# Side-chain swaps in a minibinder against a fungal tautomerase-like protein

The target was a tautomerase cis-CaaD-like domain-containing protein from leotiomyceta, possibly one domain of it: MPLWVFTHTQNTFSPSEKSELAQLLTNLYVKVLIPAFFVNVQFIELGPSDIYVGGEGRSSSSKYTSISIYHPARGFDSDASKKRFLDKVDSILTPRFQEKGMDWEYFIQETPRDLWRISGVAPPAAGSEREKEWFRLNKPTPERESL

The starting binder had 79 residues: HNFHFLSPKARQLLREIRELVEEAGDEEFEQYLQELEEALEEGPGQDSKRVQDVLVRFLQAAMFDDEIVDLLAELYEEF

A model of the two together, with the target as the first chain:
């Protein structure tokens, strides 16, 4: 499940901006037939006493956003694939965040596919018939054992 | 390979994908392209599911390369 956590200063994003960004990020994965419900986007607002950069407090008057990105399963096998990811993320974030006059930082962490569960179910292999079913239904289904 | 049994649109898309993969020089993309062409060589009398399965895996491997993704997604619609 791609997880994107935006931890940010107060009044950095309006509700409509959060919704639009969450939909844009979801569409990146849906475009390559990853189920939409795999994409989890969260926004965590921090007060002025709870976010520091370089030891200095940040607030709605000195906006800052930290983004933690987690990709379960195989991630980046080459410098080229890493660069493609970073360039794509920058193309989304830079115009939006510069317009708000904020500083920001992000990182991405890969996590093992075999340490991943959705509502108690092991997600199906990429491109499998079960993944196509989950994409179509936009929800997990129980693993069916047959004899 | 020309794959005459494919629609003119599918053949053109495959040519464009081939050019982008050669330009990128990415070993993983080259492997997927080879696997895709092997699946296509089984011909129109076969179930297209193998072609579709390779295309989904290729799409997901290429997910942050807009040019290749757009072509692969369009090719996927032909099957």
């Amino acid at each position: 499940m791609p997880l994107w956590v935006f931890t940010h200063t107060q009044n950095t994003f309006s509700p409509s901006e959060k919704s639009e960004l969450a939909q844009l990020l979801t569409n990146l994965y849906v475009k390559v037939l990853i189920p939409a419900f795999f994409v989890n986007v969260q926004f965590i607002e921090l007060g002025p006493s709870d976010i520091y950069v370089g030891g200095e407090g940040r607030s709605s008057s000195s906006k800052y956003t930290s983004i933690s990105i987690y990709h379960p399963a195989r991630g980046f096998d080459s410098d080229a694939s890493k660069k493609r990811f970073l360039d794509k993320v920058d193309s989304i974030l830079t115009p939006r965040f510069q317009e708000k006059g904020m500083d920001w930082e992000y990182f991405i962490q890969e996590t093992p596919r075999d340490l991943w569960r959705i509502s108690g179910v092991a997600p199906p292999a990429a491109g499998s018939e079960r993944e196509k079913e989950w994409f179509r239904l936009n929800k997990p289904t129980p693993e069916r054992e047959s004899l | 390979h020309n794959f005459h049994f494919l629609s003119p649109k599918a053949r053109q898309l495959l040519r464009e994908i081939r050019e982008l993969v050669e330009e990128a020089g990415d070993e993983e993309f080259e492997q997927y392209l080879q696997e895709l062409e092997e699946a296509l060589e089984e011909g129109p009398g076969q179930d297209s599911k193998r072609v579709q399965d390779v295309l989904v895996r290729f799409l997901q491997a290429a997910m942050f390369d807009d040019e290749i993704v757009d072509l692969l997604a369009e090719l996927y619609e032909e099957f």

The target's site offered a hydrophobic patch around Val32, Leu33 and Ile34, a basic stretch with Arg84 and Lys88 flanking Phe85, and a flexible-looking loop at Gly127 leading to Glu129, Glu131 and Lys132. The binder met it mainly with helices 2 to 4 and their connecting loops.

The structures and binding effects described here, however plausible, were computed rather than measured. Each step made swaps in the binder and was compared with the parent sequence, the best design up to that point.

## 1. Phe29Tyr and Gln60Arg

The change was Phe29Tyr with Gln60Arg, and the predicted verdict was stabilizing. In helix 2, the binder's Tyr29 kept the ring's packing on target Arg84 and added a hydrogen bond. In helix 3, Gln60 had hydrogen-bonded to target Glu131 and the Val32 backbone. Arg60 formed a salt bridge with Glu131 and also reached the Leu33 backbone, perhaps offsetting its closeness to the target's positive Arg74. Both swaps entered the parent sequence.

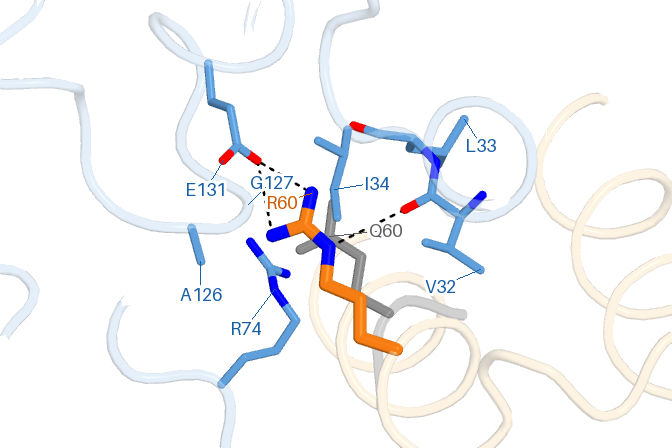
Gln60Arg near target Val32, Leu33, Arg74 and Glu131, with the old side chain gray, the new one orange and target residues blue. Throughout, dashed lines are the polar contacts of just the one model drawn; the discussion ignores those that don't recur across predictions.

## 2. Gln52Val and Tyr76Leu

There was reason to expect that Gln52Val with Tyr76Leu made binding much weaker. Valine in helix 3 could not replace glutamine's hydrogen bond to target Lys132. In helix 4, leucine only grazed target Leu33, where the larger tyrosine had packed. Neither swap was kept.

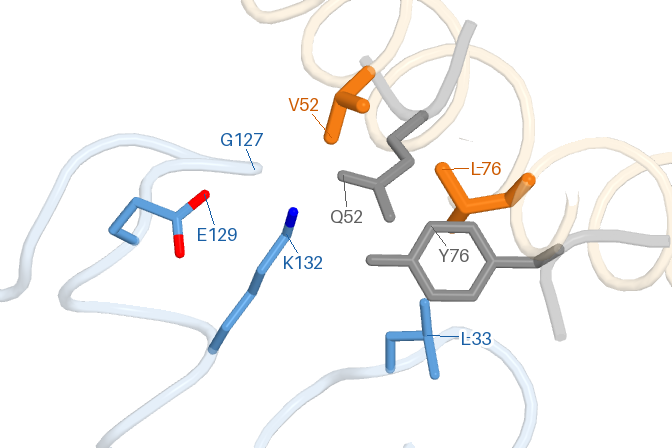
Gln52Val and Tyr76Leu with target Leu33 and Lys132.

## 3. Gln52Met and Asp65Glu

The binder bearing Gln52Met and Asp65Glu was predicted to engage the target less tightly than the parent sequence. Glu65, in the loop before helix 4, added a salt bridge with target Arg84. Met52 lost the hydrogen bond to target Lys132, which may have mattered more. The pair was dropped.

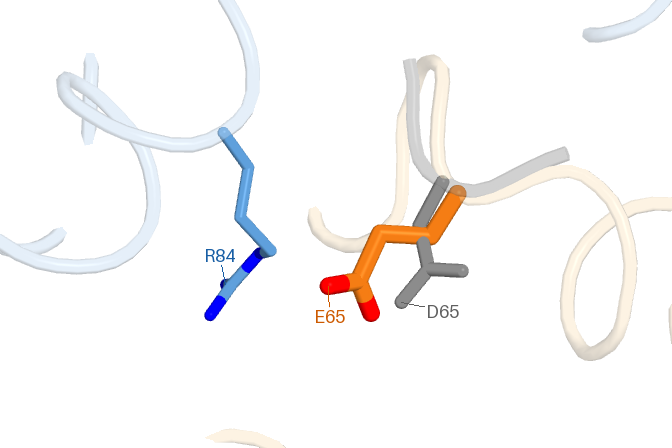
Asp65Glu beside target Arg84.

## 4. Leu59Phe and Met63Glu

With Leu59Phe and Met63Glu, predicted binding fell sharply, and the complex could not be modelled reliably. Leu59 in helix 3 had packed on target Val32 and Leu33, and the loop residue Met63 on target Tyr29 and Val32. A bulky ring or a buried charge could have disrupted this hydrophobic cluster. Both swaps were discarded.

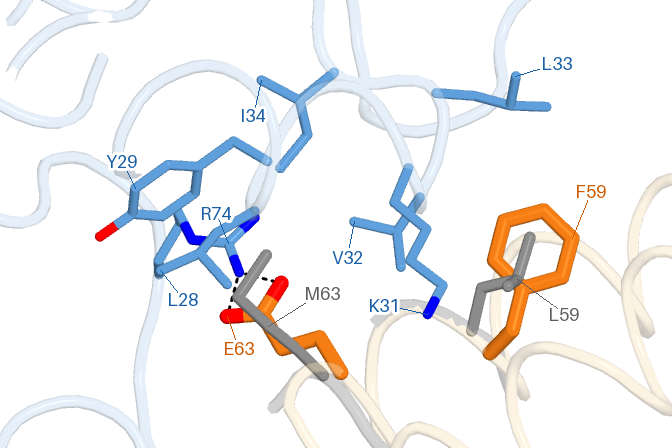
Leu59Phe and Met63Glu by target Tyr29, Val32 and Leu33.

## 5. Leu59Ile and Arg60Gln

For Leu59Ile with Arg60Gln, the computed verdict was destabilizing. Isoleucine, which branches nearer the backbone, kept contact with target Val32 but lost Leu33. Gln60 retained the backbone hydrogen bonds, but its salt bridge with target Glu131 became a hydrogen bond. Either loss could have counted, and the parent sequence stood.

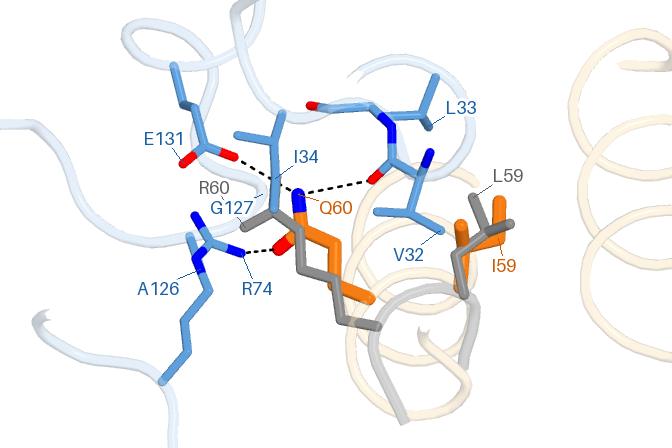
Leu59Ile and Arg60Gln near target Val32, Leu33 and Glu131.

## 6. Leu20Arg and Asp65Asn

Leu20Arg with Asp65Asn was expected to make binding weaker. Position 20, in helix 1, had no lasting target contact in either form. Asn65 still packed on target Arg84 but lacked a complementary charge. Polar contacts to target Arg84 and Lys132 vanished elsewhere, for no evident reason. Neither swap was retained.

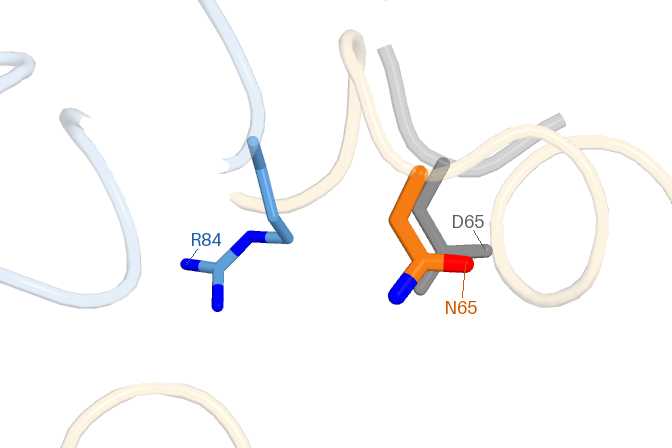
Asp65Asn next to target Arg84.

## 7. Phe64Met and Asp65Glu

The binder carrying Phe64Met and Asp65Glu engaged the target less tightly in the prediction. The loop residue Phe64 had packed on target Leu28, Phe85 and Lys88. Methionine kept these and added Arg84, while Glu65 packed on Arg84 without a salt bridge. The contacts did not explain the decline, though a rigid ring may fill this space better. The pair was set aside.

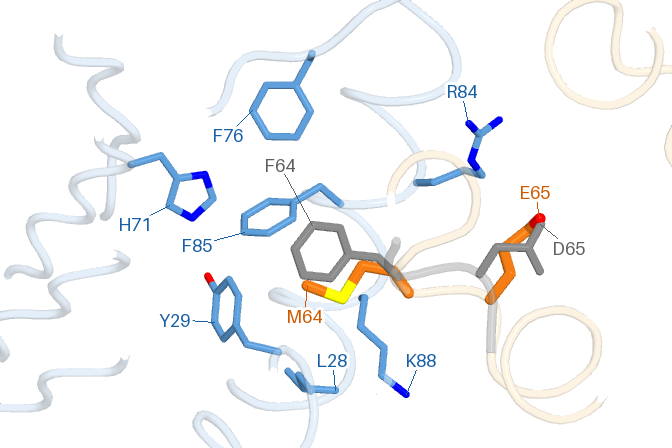
Phe64Met and Asp65Glu with target Leu28, Arg84, Phe85 and Lys88.

## 8. Tyr29Phe and Arg60Glu

When Tyr29Phe and Arg60Glu were made, modelled binding dropped steeply. Phe29 lost the hydrogen bond to target Arg84. Glu60 gained a salt bridge with target Arg74 but gave up Glu131 and the Val32 and Leu33 backbone, apparently a poor trade. The parent sequence was unchanged.

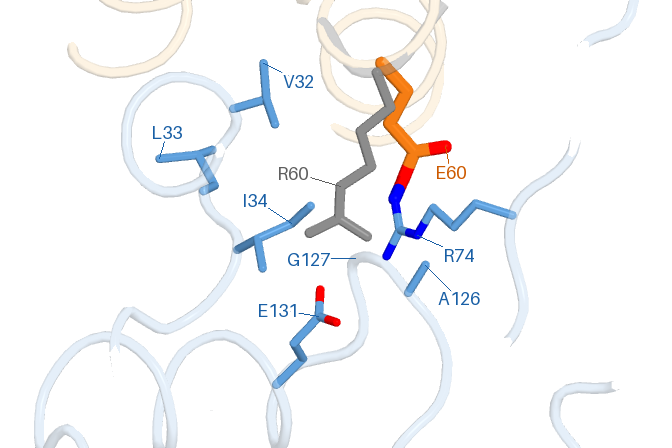
Arg60Glu among target Val32, Leu33, Arg74 and Glu131.

## 9. Arg60Leu and Val69Pro

The change was Arg60Leu with Val69Pro, and the predicted verdict was strongly destabilizing. Leu60 packed on target Ile34 but could make none of arginine's polar contacts. Val69 had rested on target Lys31 and Val32, whereas proline just brushed Val32 and may have distorted helix 4. Both were dropped.

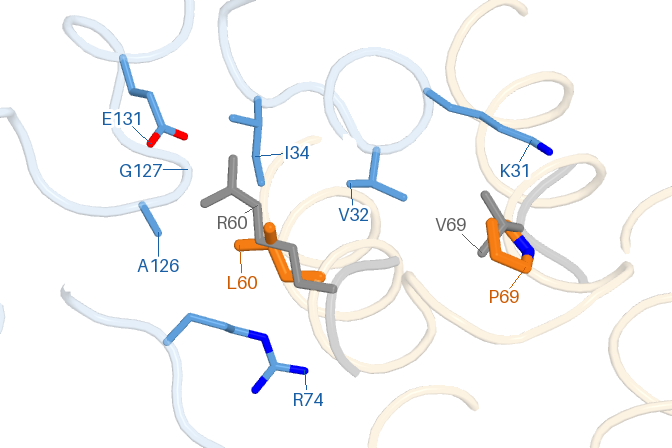
Arg60Leu and Val69Pro near target Lys31, Val32, Ile34 and Glu131.

## 10. Glu28Val and Asp53Ala

There was reason to expect that Glu28Val with Asp53Ala made binding stronger. Glu28 in helix 2 had formed a salt bridge with target Arg84 but lay near the like-charged Asp77. Valine simply packed on Asp77. In helix 3, Ala53 settled against target Gly127, which aspartate had scarcely reached. Relief of repulsion and a closer fit may each have helped. Both swaps joined the parent sequence.

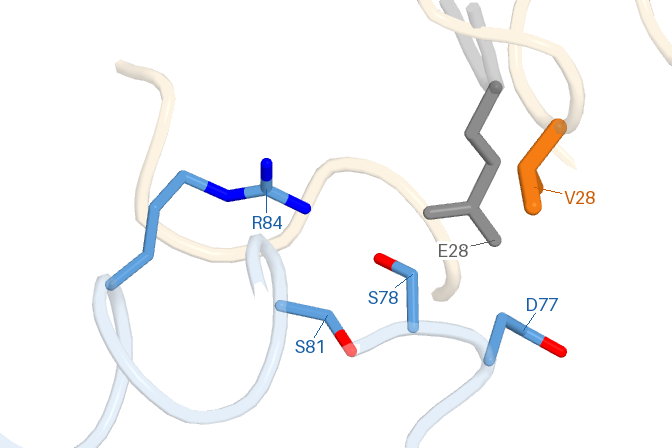
Glu28Val beside target Asp77 and Arg84.

## 11. Lys49Arg and Met63Thr

With Lys49Arg and Met63Thr, the binder was predicted to hold the target less tightly. Arg49 in helix 3 packed on target Glu129 as lysine had. Thr63 reached target Arg74 and Phe85 but left Leu28 and Val32, suggesting that methionine's long nonpolar chain suited the patch better. Neither was kept.

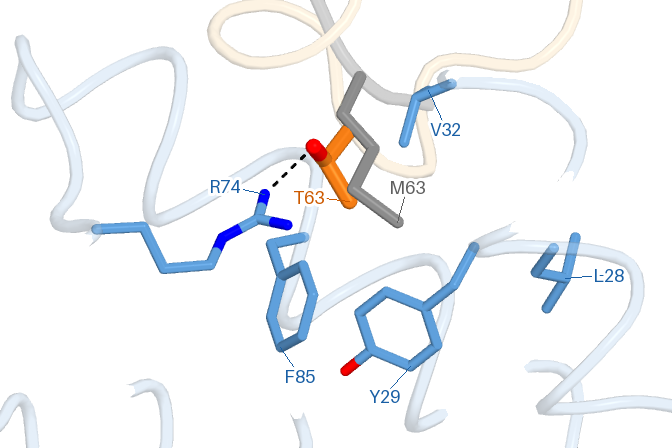
Met63Thr with target Leu28, Tyr29, Val32, Arg74 and Phe85.

## 12. Tyr29Phe and Tyr76Phe

Making Tyr29Phe and Tyr76Phe lowered predicted binding. Each swap removed a hydroxyl. Phe76 still packed on target Leu33, whereas Phe29 exchanged a hydrogen bond to target Arg84 for packing. That lost bond was the more visible explanation, though it was not tested alone. Both tyrosines stayed.

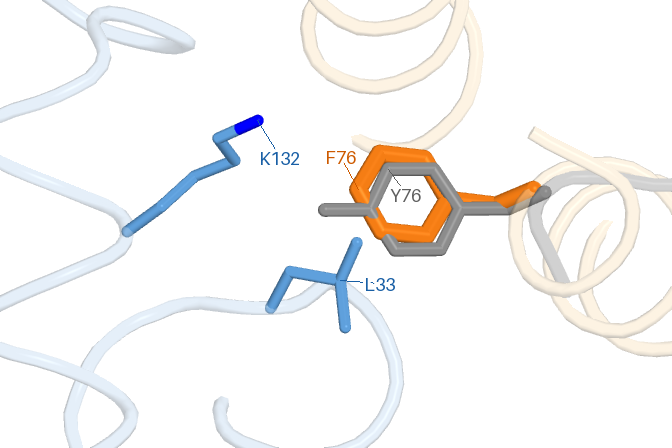
Tyr76Phe near target Leu33 and Lys132.

## 13. Lys49Ser

For Lys49Ser alone, the computed verdict was roughly neutral. The short serine hardly reached target Glu129, and the binder's Gln52 lost its hydrogen bond to target Lys132. Neither contact seemed essential in this setting. The parent sequence kept lysine.

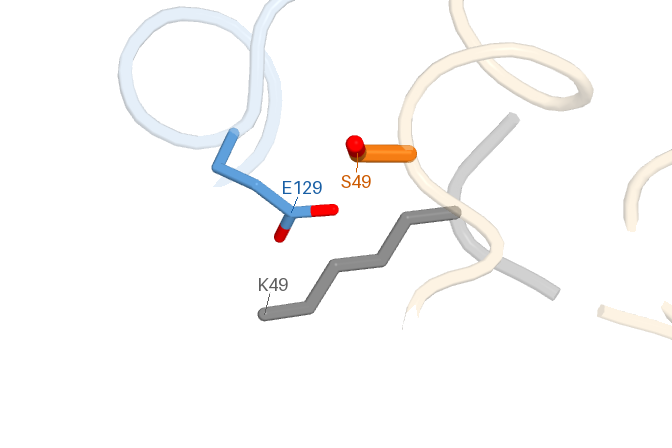
Lys49Ser beside target Glu129.

## 14. Phe64Asn and Tyr76Ala

Phe64Asn with Tyr76Ala was expected to make binding far weaker. The small, polar Asn64 still touched target Arg84 and Lys88 but lost the hydrophobic Leu28 and Phe85. Ala76 was almost out of reach of target Leu33. Removing both rings probably left these surfaces poorly covered, and the swaps were discarded.

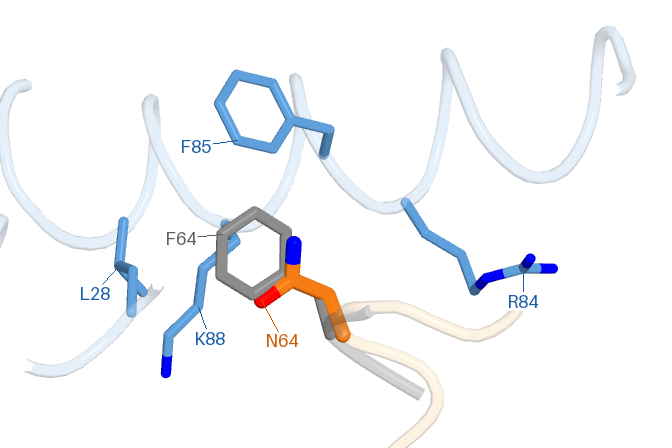
Phe64Asn with target Leu28, Arg84, Phe85 and Lys88.

## 15. Leu59Met

The binder bearing Leu59Met was predicted to engage the target more tightly than the parent sequence. Methionine packed on target Val32 and Leu33 just as leucine had, so the contacts did not explain the gain. Its flexible, unbranched chain may have fitted more closely. The swap was carried forward.

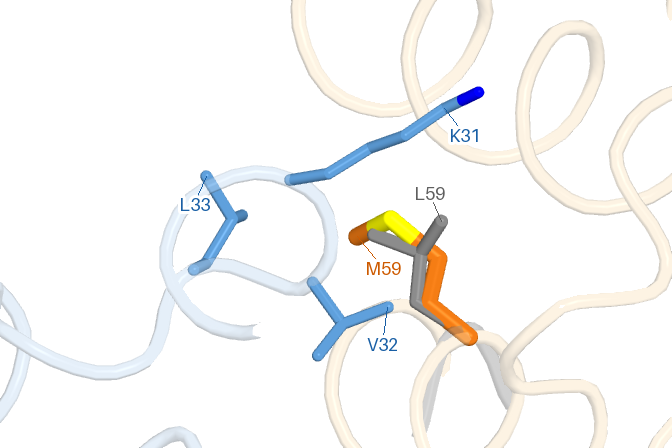
Leu59Met against target Val32 and Leu33.

## 16. Ala53Arg and Arg60Lys

With Ala53Arg and Arg60Lys, modelled binding went down. Arg53 still packed on target Gly127. Lys60 kept the salt bridge with target Glu131 but lost the hydrogen bonds to the Val32 and Leu33 backbone, suggesting that charge alone could not replace arginine's broad guanidinium group. Neither swap was retained.

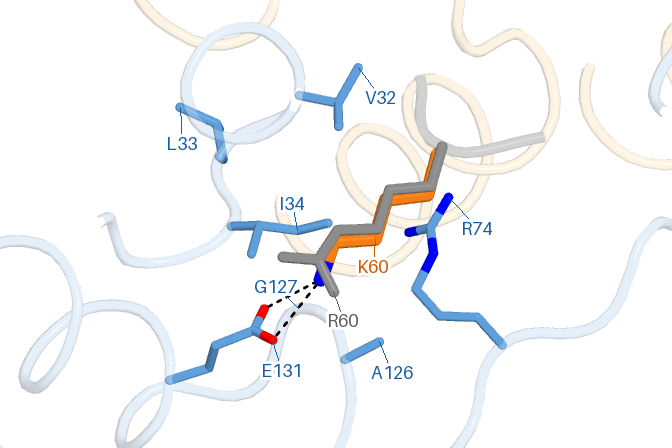
Arg60Lys near target Val32, Leu33 and Glu131.

## What the predictions favored

The best design came from step 15 and carried Glu28Val, Phe29Tyr, Asp53Ala, Leu59Met and Gln60Arg. It had a confidently modelled interface and was predicted to bind far better than the starting binder.

Its sequence was: HNFHFLSPKARQLLREIRELVEEAGDEVYEQYLQELEEALEEGPGQDSKRVQAVLVRFMRAAMFDDEIVDLLAELYEEF

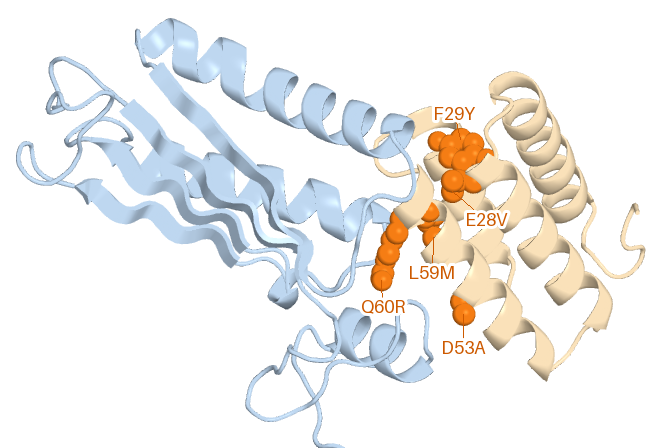
The final complex, with the target pale blue, the binder pale orange and side chains that differ from the start as orange spheres.

The predictions favored hydrophobic cover for the target's Leu28, Val32, Leu33 and Phe85, supplied by flexible methionines at binder positions 59 and 63 and aromatic rings at 64 and 76. Around that core, they favored arginine at 60 to link target Glu131 with the Val32 and Leu33 backbone, and tyrosine at 29 to hydrogen-bond to target Arg84. Small, uncharged residues at 28 and 53 suited target Asp77 and Gly127, while position 49 tolerated serine.

The predictions disfavored variants that removed the rings at 64 and 76, put polar groups at 63, placed isoleucine or phenylalanine at 59, made 52 nonpolar, put proline at 69 or replaced Arg60. Most of these preferences were inferred from paired swaps, and only Leu59Met gave a predicted gain on its own.